Researcher: The target is a UPF0033 domain-containing protein from bacteria.
Target sequence: MSSQVIEIDCRGLLCPEPVIRVRKVLEQIEKGTVVAFVDAGAPKENVSRMAKSMGYYVEIEQIEDGFKITIKK
Starting nanobody: QVQLVESGGGLVQAGGSLRLSCAASGSDVEKYDDGWYRQAPGKQRELVATIDGGGKTKYADSVKGRFTISRDNAKNTVYLQMNSLKPEDTAVYYCRHEEKLGYVRITYWGQGTQVTVSS
Everything here, structures and binding effects alike, was calculated rather than measured in a laboratory. Numbering each chain straight through from its first residue, take the binder's Y103, in CDR3. What does the Y103->F mutation do?

Modeller: In the starting design, Y103 makes only slight contact with the target's L13, a loop residue. The variant is predicted to bind about as well as the start, so the start remains the running best. F103 grazes L13 much as Y103 did. The two side chains differ by one hydroxyl, and losing it probably matters little where contact is this light.

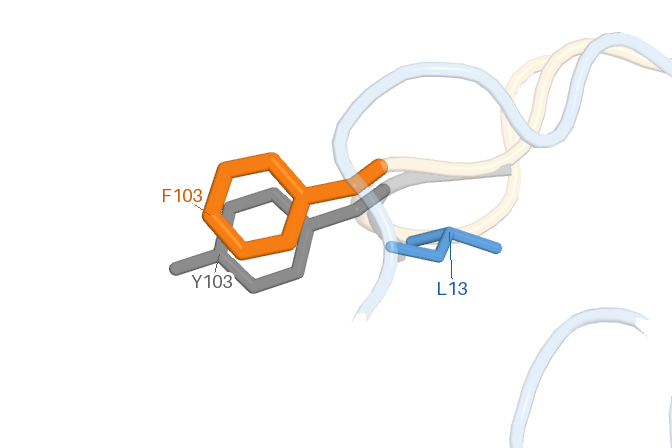
Y103->F in close-up, with the old side chain gray, the new one orange and the target's L13 blue. Here and below, any dashes link polar atoms that lie close in one sampled model; some don't hold up in repeat predictions, and the text doesn't count them.

Researcher: Same position, same starting design, but Y103->S. That swaps a large aromatic ring for a small polar group.

Modeller: Y103 has the same light contact with L13 to give up. In silico, this variant neither outperforms nor underperforms the start, which stays the running best. S103 lightly touches the target's D9 as well as L13. The ring was probably contributing little here, since removing it costs nothing noticeable.

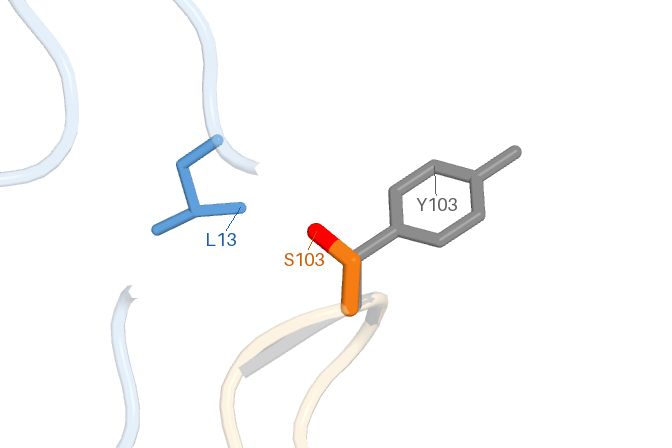
Y103->S in close-up, with the target's L13.

Researcher: Now Y108, also in CDR3. What happens with Y108->W in the starting design?

Modeller: Y108 lies against I6, a hydrophobic residue on one of the target's strands. The Y108->W variant is expected to be a weaker binder than the start, which is kept. The predictions don't settle on a trustworthy pose, so the new contacts can't be read. Tryptophan is aromatic too, so its greater bulk may be the problem.

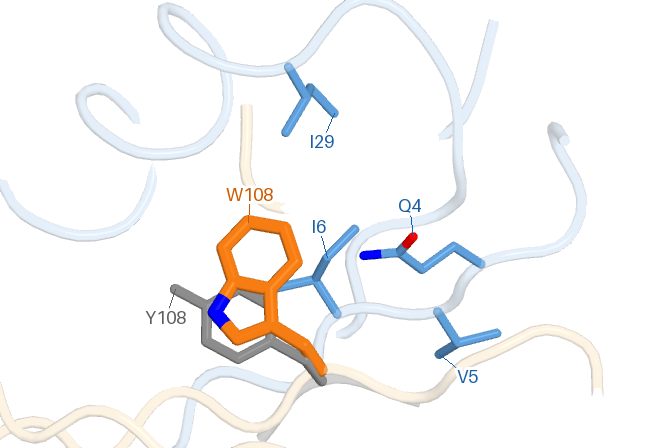
Y108->W in close-up, with the target's Q4, V5, I6 and I29.

Researcher: Next, a variant with four CDR3 mutations to the starting design: L101->Q, V104->Q, I106->R and Y108->P.

Modeller: In the start, L101 brushes the target's R21, V104 rests against L13 and R21, I106 covers I8, and Y108 covers I6. With all four replaced, the variant underperforms the start in silico and is not carried forward. Its binding pose is too uncertain to list contacts. A likely factor is the loss of hydrophobic surface facing I6 and I8, including a charged arginine in place of I106, but the four effects can't be separated.

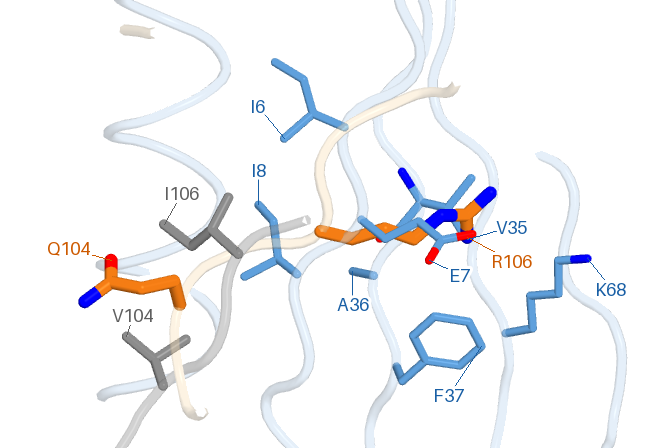
I106->R and V104->Q in close-up, the variant laid onto the earlier design's pose, with the target's I6, E7, I8, V35, A36, F37 and K68.

Researcher: Another four, more spread out: Y32->I in CDR1, G54->R and T57->I in CDR2, and T107->S in CDR3, all on the starting design.

Modeller: Y32, G54 and T57 have no lasting contact with the target. T107 does: its backbone pairs with that of E7 through a hydrogen bond. Taken together, the mutations are expected to leave affinity roughly unchanged, and the start remains the running best. S107 keeps the backbone pairing, while the other three replacements still make no lasting contact. Elsewhere, contacts are traded. The binder's Q1 now lies against I29, and its side chain hydrogen-bonds to the backbone of E30 and K31, while R105 loses its backbone bond and salt bridge with D9, along with its closeness to the like-charged R11. Those gains and losses may roughly cancel.

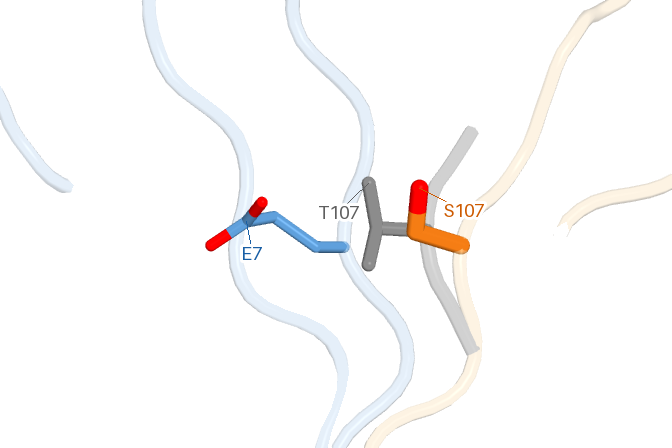
T107->S in close-up, with the target's E7.

Researcher: Back to one mutation on the starting design, L101->N. A hydrophobic side chain becomes a polar, uncharged one.

Modeller: L101 only skims R21, which sits on a target helix. No real change in affinity is predicted, so the start is still the running best. N101 skims R21 in the same way, although the neighbouring Y103 now rests more firmly on L13. Asparagine has no charge to offer the arginine, which may be why the swap gains nothing clear.

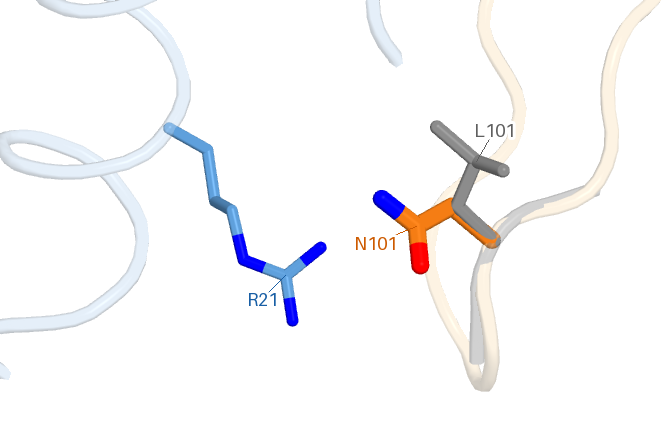
L101->N in close-up, with the target's R21.

Researcher: Two neighbours in CDR3 next, V104->I and R105->Y, together in the starting design.

Modeller: V104 rests on L13 and R21. R105 has a backbone-to-backbone hydrogen bond and a salt bridge with D9, though it also sits near R11, another positive charge. The double variant is expected to be a weaker binder, and the start is kept. No reliable pose emerges. Tyrosine can't replace the charge pairing with D9, which is a plausible cause, but V104->I changed at the same time and can't be cleared.

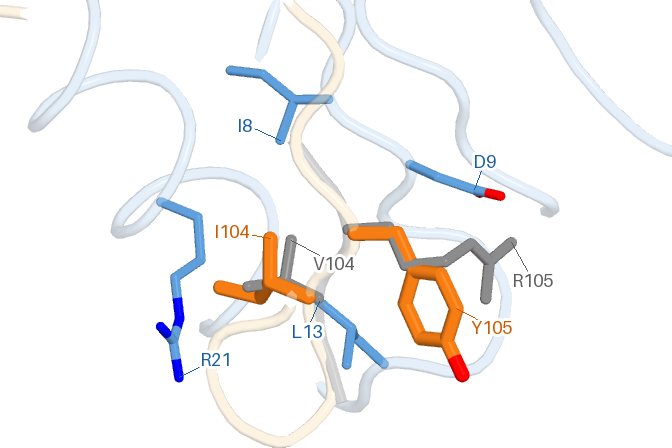
V104->I and R105->Y in close-up, the variant laid onto the earlier design's pose, with the target's I8, D9, L13 and R21.

Researcher: And T107->I with Y108->P, again in the starting design?

Modeller: These are the residue whose backbone pairs with E7 and the one whose ring covers I6. This pair of mutations is expected to reduce affinity, so the start stays in place. The modelled pose is too doubtful to show what either new residue touches. Proline lacks tyrosine's broad aromatic ring, which may leave I6 poorly covered, though the isoleucine could share the blame.

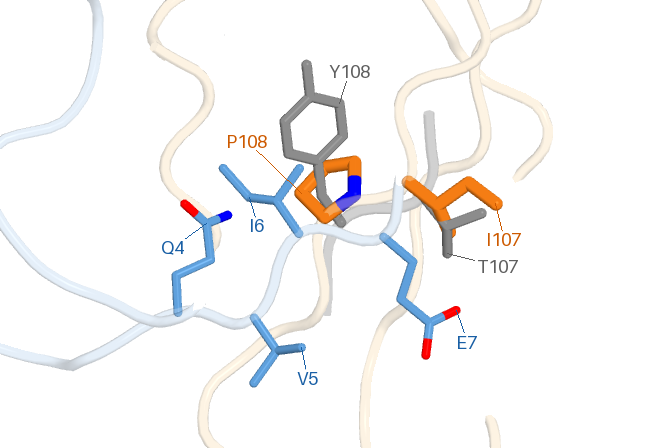
T107->I and Y108->P in close-up, the variant laid onto the earlier design's pose, with the target's Q4, V5, I6 and E7.

Researcher: What about L101->F combined with R105->Y, on the same design?

Modeller: L101 has its slight contact with R21, and R105 has its backbone and charge contacts with D9. Computed binding is worse than the start's, and the start remains the running best. Once more there is no dependable pose to read. Loss of the positive charge beside D9 is a reasonable suspect, but the pair doesn't isolate it from the new phenylalanine.

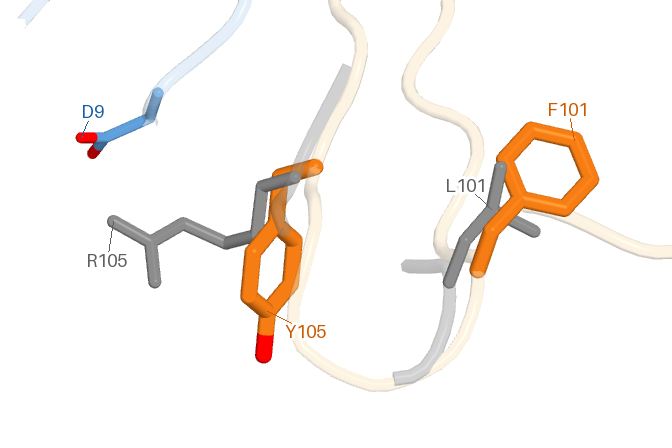
R105->Y and L101->F in close-up, with the target's D9.

Researcher: Y103->H, alone in the starting design?

Modeller: The old residue is the tyrosine that just reaches L13. Predicted affinity holds level, and the start is still the running best. H103 makes light contact with D9 and L13. As with the phenylalanine and serine, the contact is probably too slight for the swap to matter much.

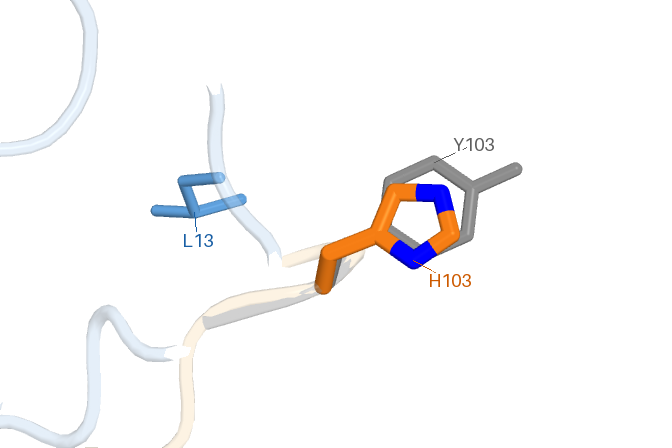
Y103->H in close-up, with the target's L13.

Researcher: Now L101->D and I106->F together, in the starting design.

Modeller: L101 skims R21, and I106 covers the target's I8. This variant outperforms the start in silico and becomes the running best. D101 forms a salt bridge with R21, and F106 still covers I8. T107 also gains contact with E7, and R105 is no longer crowded against R11. Opposite charges at D101 and R21 offer a sensible explanation, but the contribution of I106->F is not separated out.

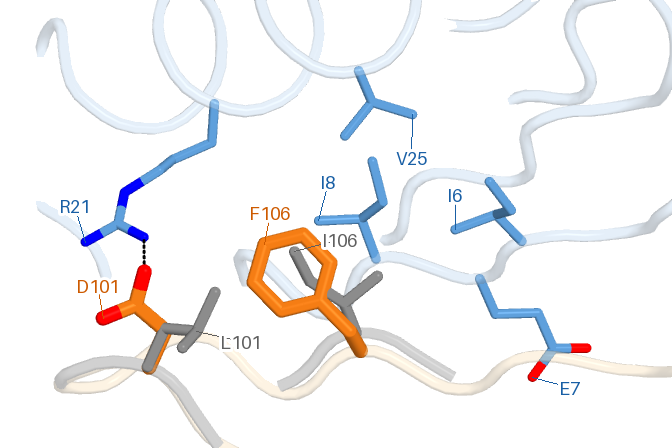
I106->F and L101->D in close-up, with the target's I6, E7, I8, R21 and V25.

Researcher: With D101 and F106 in place, try R105->Y as a single mutation.

Modeller: In this running best, R105 keeps its backbone hydrogen bond with D9, but the salt bridge seen in the start is not modelled. The variant is expected to be a far weaker binder, so it is dropped. No believable pose is found for Y105. Losing a positive charge near the acidic D9 is the likeliest reason, though an inferred one. Here the drop follows from R105->Y alone, which the two earlier pairs could not show.

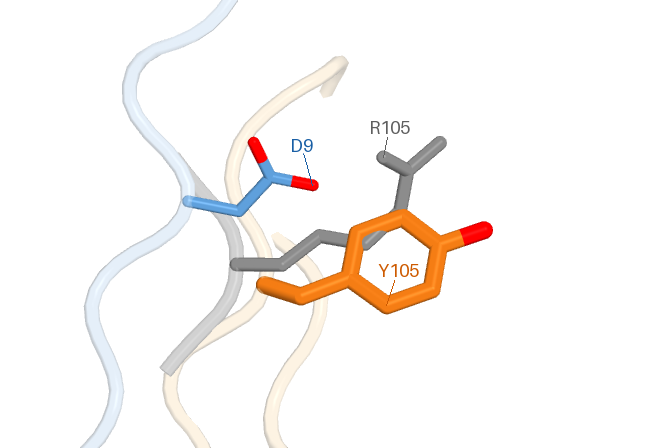
R105->Y in close-up, the variant laid onto the earlier design's pose, with the target's D9.

Researcher: Moving to CDR1, what does V29->G do to the running best?

Modeller: V29 has no lasting contact with the target. The mutation is expected to enhance affinity, and the variant is the new running best. G29 doesn't touch the target either. The one listed change is that R105 comes close to R11 again, and two like charges would not be expected to help. The contacts therefore leave this gain unexplained.

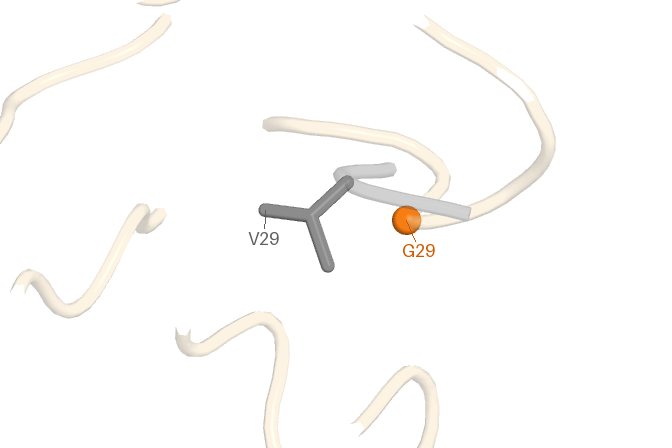
V29->G in close-up, the old binder laid onto the new pose; no target residue is close enough to be drawn.

Researcher: On that design, consider two arginines in CDR3: Y103->R and Y108->R.

Modeller: Y103 now lightly touches D9 and L13, while Y108 still covers I6. The double variant is expected to be a weaker binder than the running best, which is retained. R103 makes slight contact with D9, G12 and L13, and R108 does lie against I6. The backbone hydrogen bond from the framework residue V2 to Q4 disappears. A charged side chain is probably a poorer partner for hydrophobic I6 than an aromatic ring, but the two arginines were not tested apart.

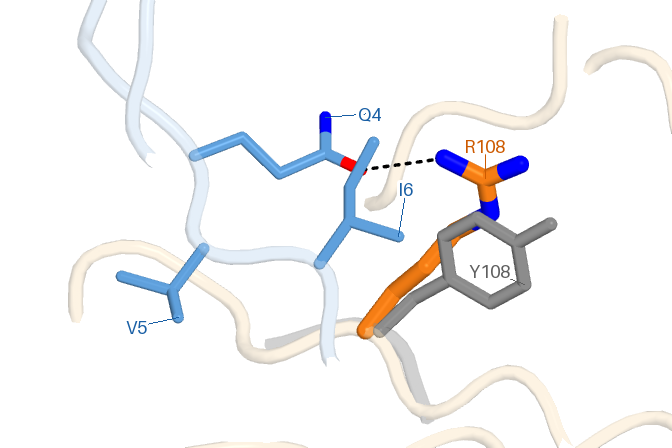
Y108->R in close-up, with the target's Q4, V5 and I6.

Researcher: Y103->P, on the running best?

Modeller: Y103 is still making only light contact with D9 and L13. The proline variant outperforms the running best in silico and replaces it. P103 rests properly against L13. Its compact, nonpolar ring probably suits that hydrophobic residue. Being nonpolar can't be the whole story, since F103 made no better contact than tyrosine and brought no gain.

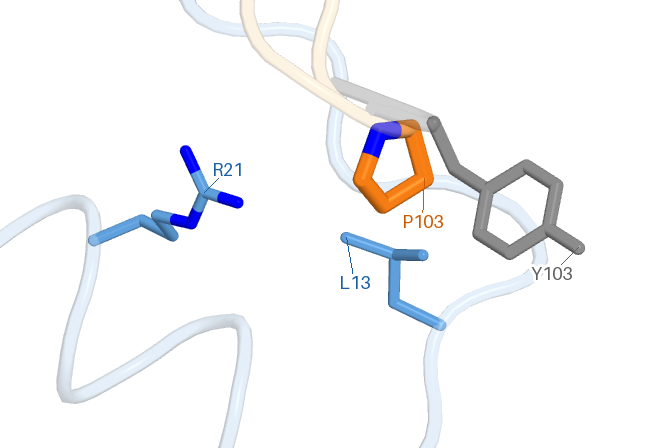
Y103->P in close-up, with the target's L13 and R21.

Researcher: Four mutations to that design: K31->Y in CDR1, and E98->R, K100->R and T107->S in CDR3.

Modeller: K31, E98 and K100 have no lasting contact with the target. T107 pairs with E7 through the backbone and also lies against it. Together, the four are expected to give a stronger binder, and this becomes the running best. S107 preserves both contacts with E7, and the other three new residues still don't engage the target. The framework residue Q1 gains a hydrogen bond to Q28, on a target helix. That bond may help, but nothing shows which mutation, if any, brings it about.

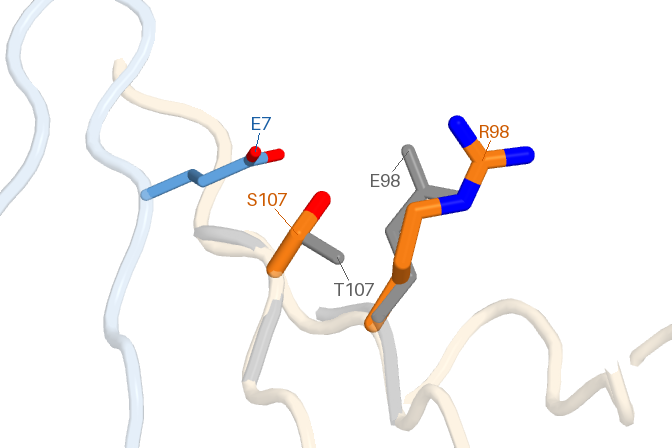
T107->S and E98->R in close-up, with the target's E7.

Researcher: Next, Y32->L, K58->E, P103->I and F106->I, all in the running best.

Modeller: Y32 in CDR1 and K58 in CDR2 make no lasting contact. In CDR3, P103 rests on L13 and F106 covers I8. This variant underperforms the running best in silico and is set aside. L32 and E58 stay out of contact, and I103 lies against G12 and L13. I106 makes only light contact with I6, E7 and I8, S107 loses its contact with E7's side chain, and R105 sits near R11. The smaller, non-aromatic side chain at 106 may cover the strand less well, but four mutations share the result.

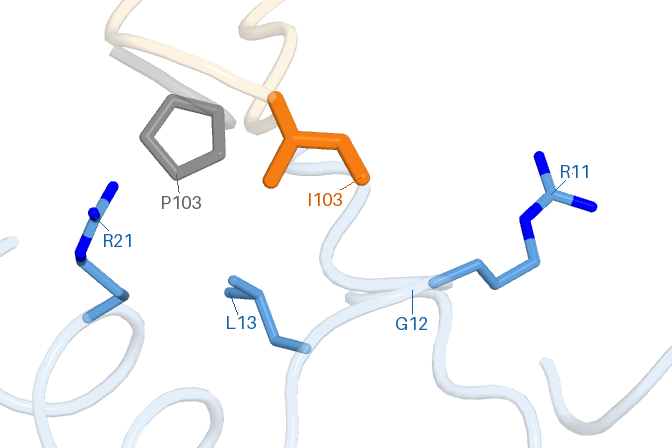
P103->I in close-up, with the target's R11, G12, L13 and R21.

Researcher: And V104->T with F106->T, on the running best?

Modeller: V104 lies against R21, and F106 covers I8. The pair is expected to reduce affinity by a large margin, so the running best stands. T104 still lies against R21 and even adds a hydrogen bond to it. T106, however, only lightly touches I6, E7 and I8. Q1 loses its contacts with I6 and Q28, and S107 no longer lies against E7. Replacing a large aromatic side chain with a small, polar one probably exposes the hydrophobic strand, though V104->T may contribute.

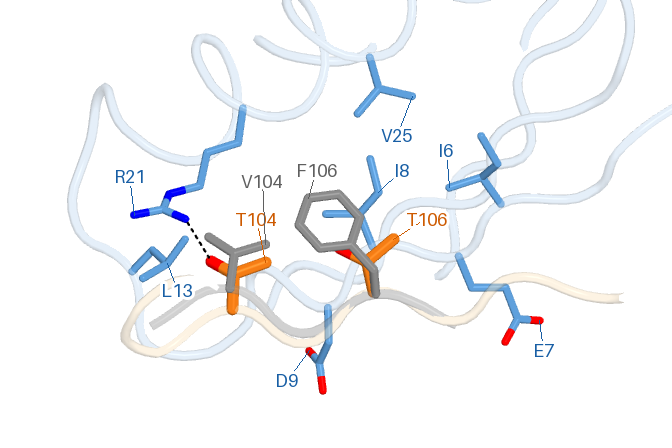
V104->T and F106->T in close-up, with the target's I6, E7, I8, D9, L13, R21 and V25.

Researcher: Which design is the overall best?

Modeller: It is the one that took K31->Y, E98->R, K100->R and T107->S on top of L101->D, I106->F, V29->G and Y103->P. It is predicted to be a far stronger binder than the start, with a confidently modelled interface.
Final design: QVQLVESGGGLVQAGGSLRLSCAASGSDGEYYDDGWYRQAPGKQRELVATIDGGGKTKYADSVKGRFTISRDNAKNTVYLQMNSLKPEDTAVYYCRHRERDGPVRFSYWGQGTQVTVSS

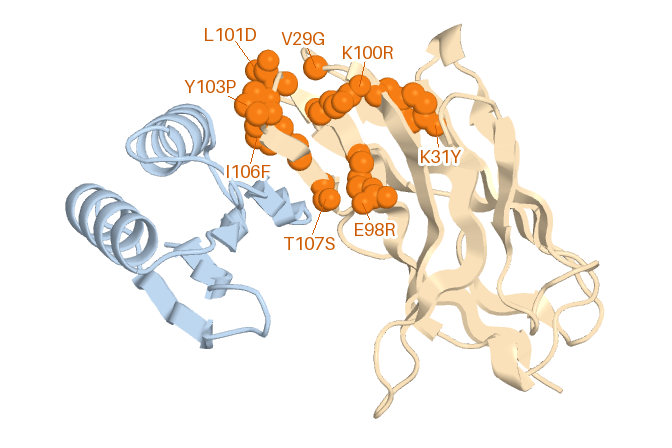
The whole final complex, target pale blue and binder pale orange, with the side chains that differ from the start as orange spheres.

Researcher: So what does this target want from a binder?

Modeller: The predictions favor a CDR3 that runs along the target's I6–D9 strand and also reaches L13 and R21. At 108, keep the tyrosine over I6: tryptophan alone was predicted to be worse, and proline and arginine appeared only in variants that lost ground. At 106, favor a large hydrophobic side chain over I8. Phenylalanine is in the best design, while arginine and threonine came with losses, always alongside other mutations. Isoleucine served in the start but accompanied a loss later.

At 105, keep arginine beside D9. Tyrosine was worse in every variant and far worse on its own. At 101, aspartate can pair its charge with R21, whereas neutral asparagine changed nothing; still, aspartate's benefit was never separated from that of F106. At 103, compact proline against L13 is favored, while phenylalanine, serine and histidine made no difference.

Valine at 104 is the safe choice, since isoleucine, glutamine and threonine all arrived in weaker combinations. At 107, threonine or serine can keep the backbone pairing with E7; isoleucine was tried only in a losing pair. The framework helps too: W109 pairs with V5 through its backbone and lies against V5 and E7, while Q1, V2, L4 and Q111 add contacts around the strand's start and the nearby helix. None of these was mutated.

Above all, avoid putting charged or small polar side chains over I6 and I8, or giving up the positive charge near D9. Residues away from the interface deserve attention as well, because V29->G was predicted to help without touching the target, for reasons the contacts don't reveal.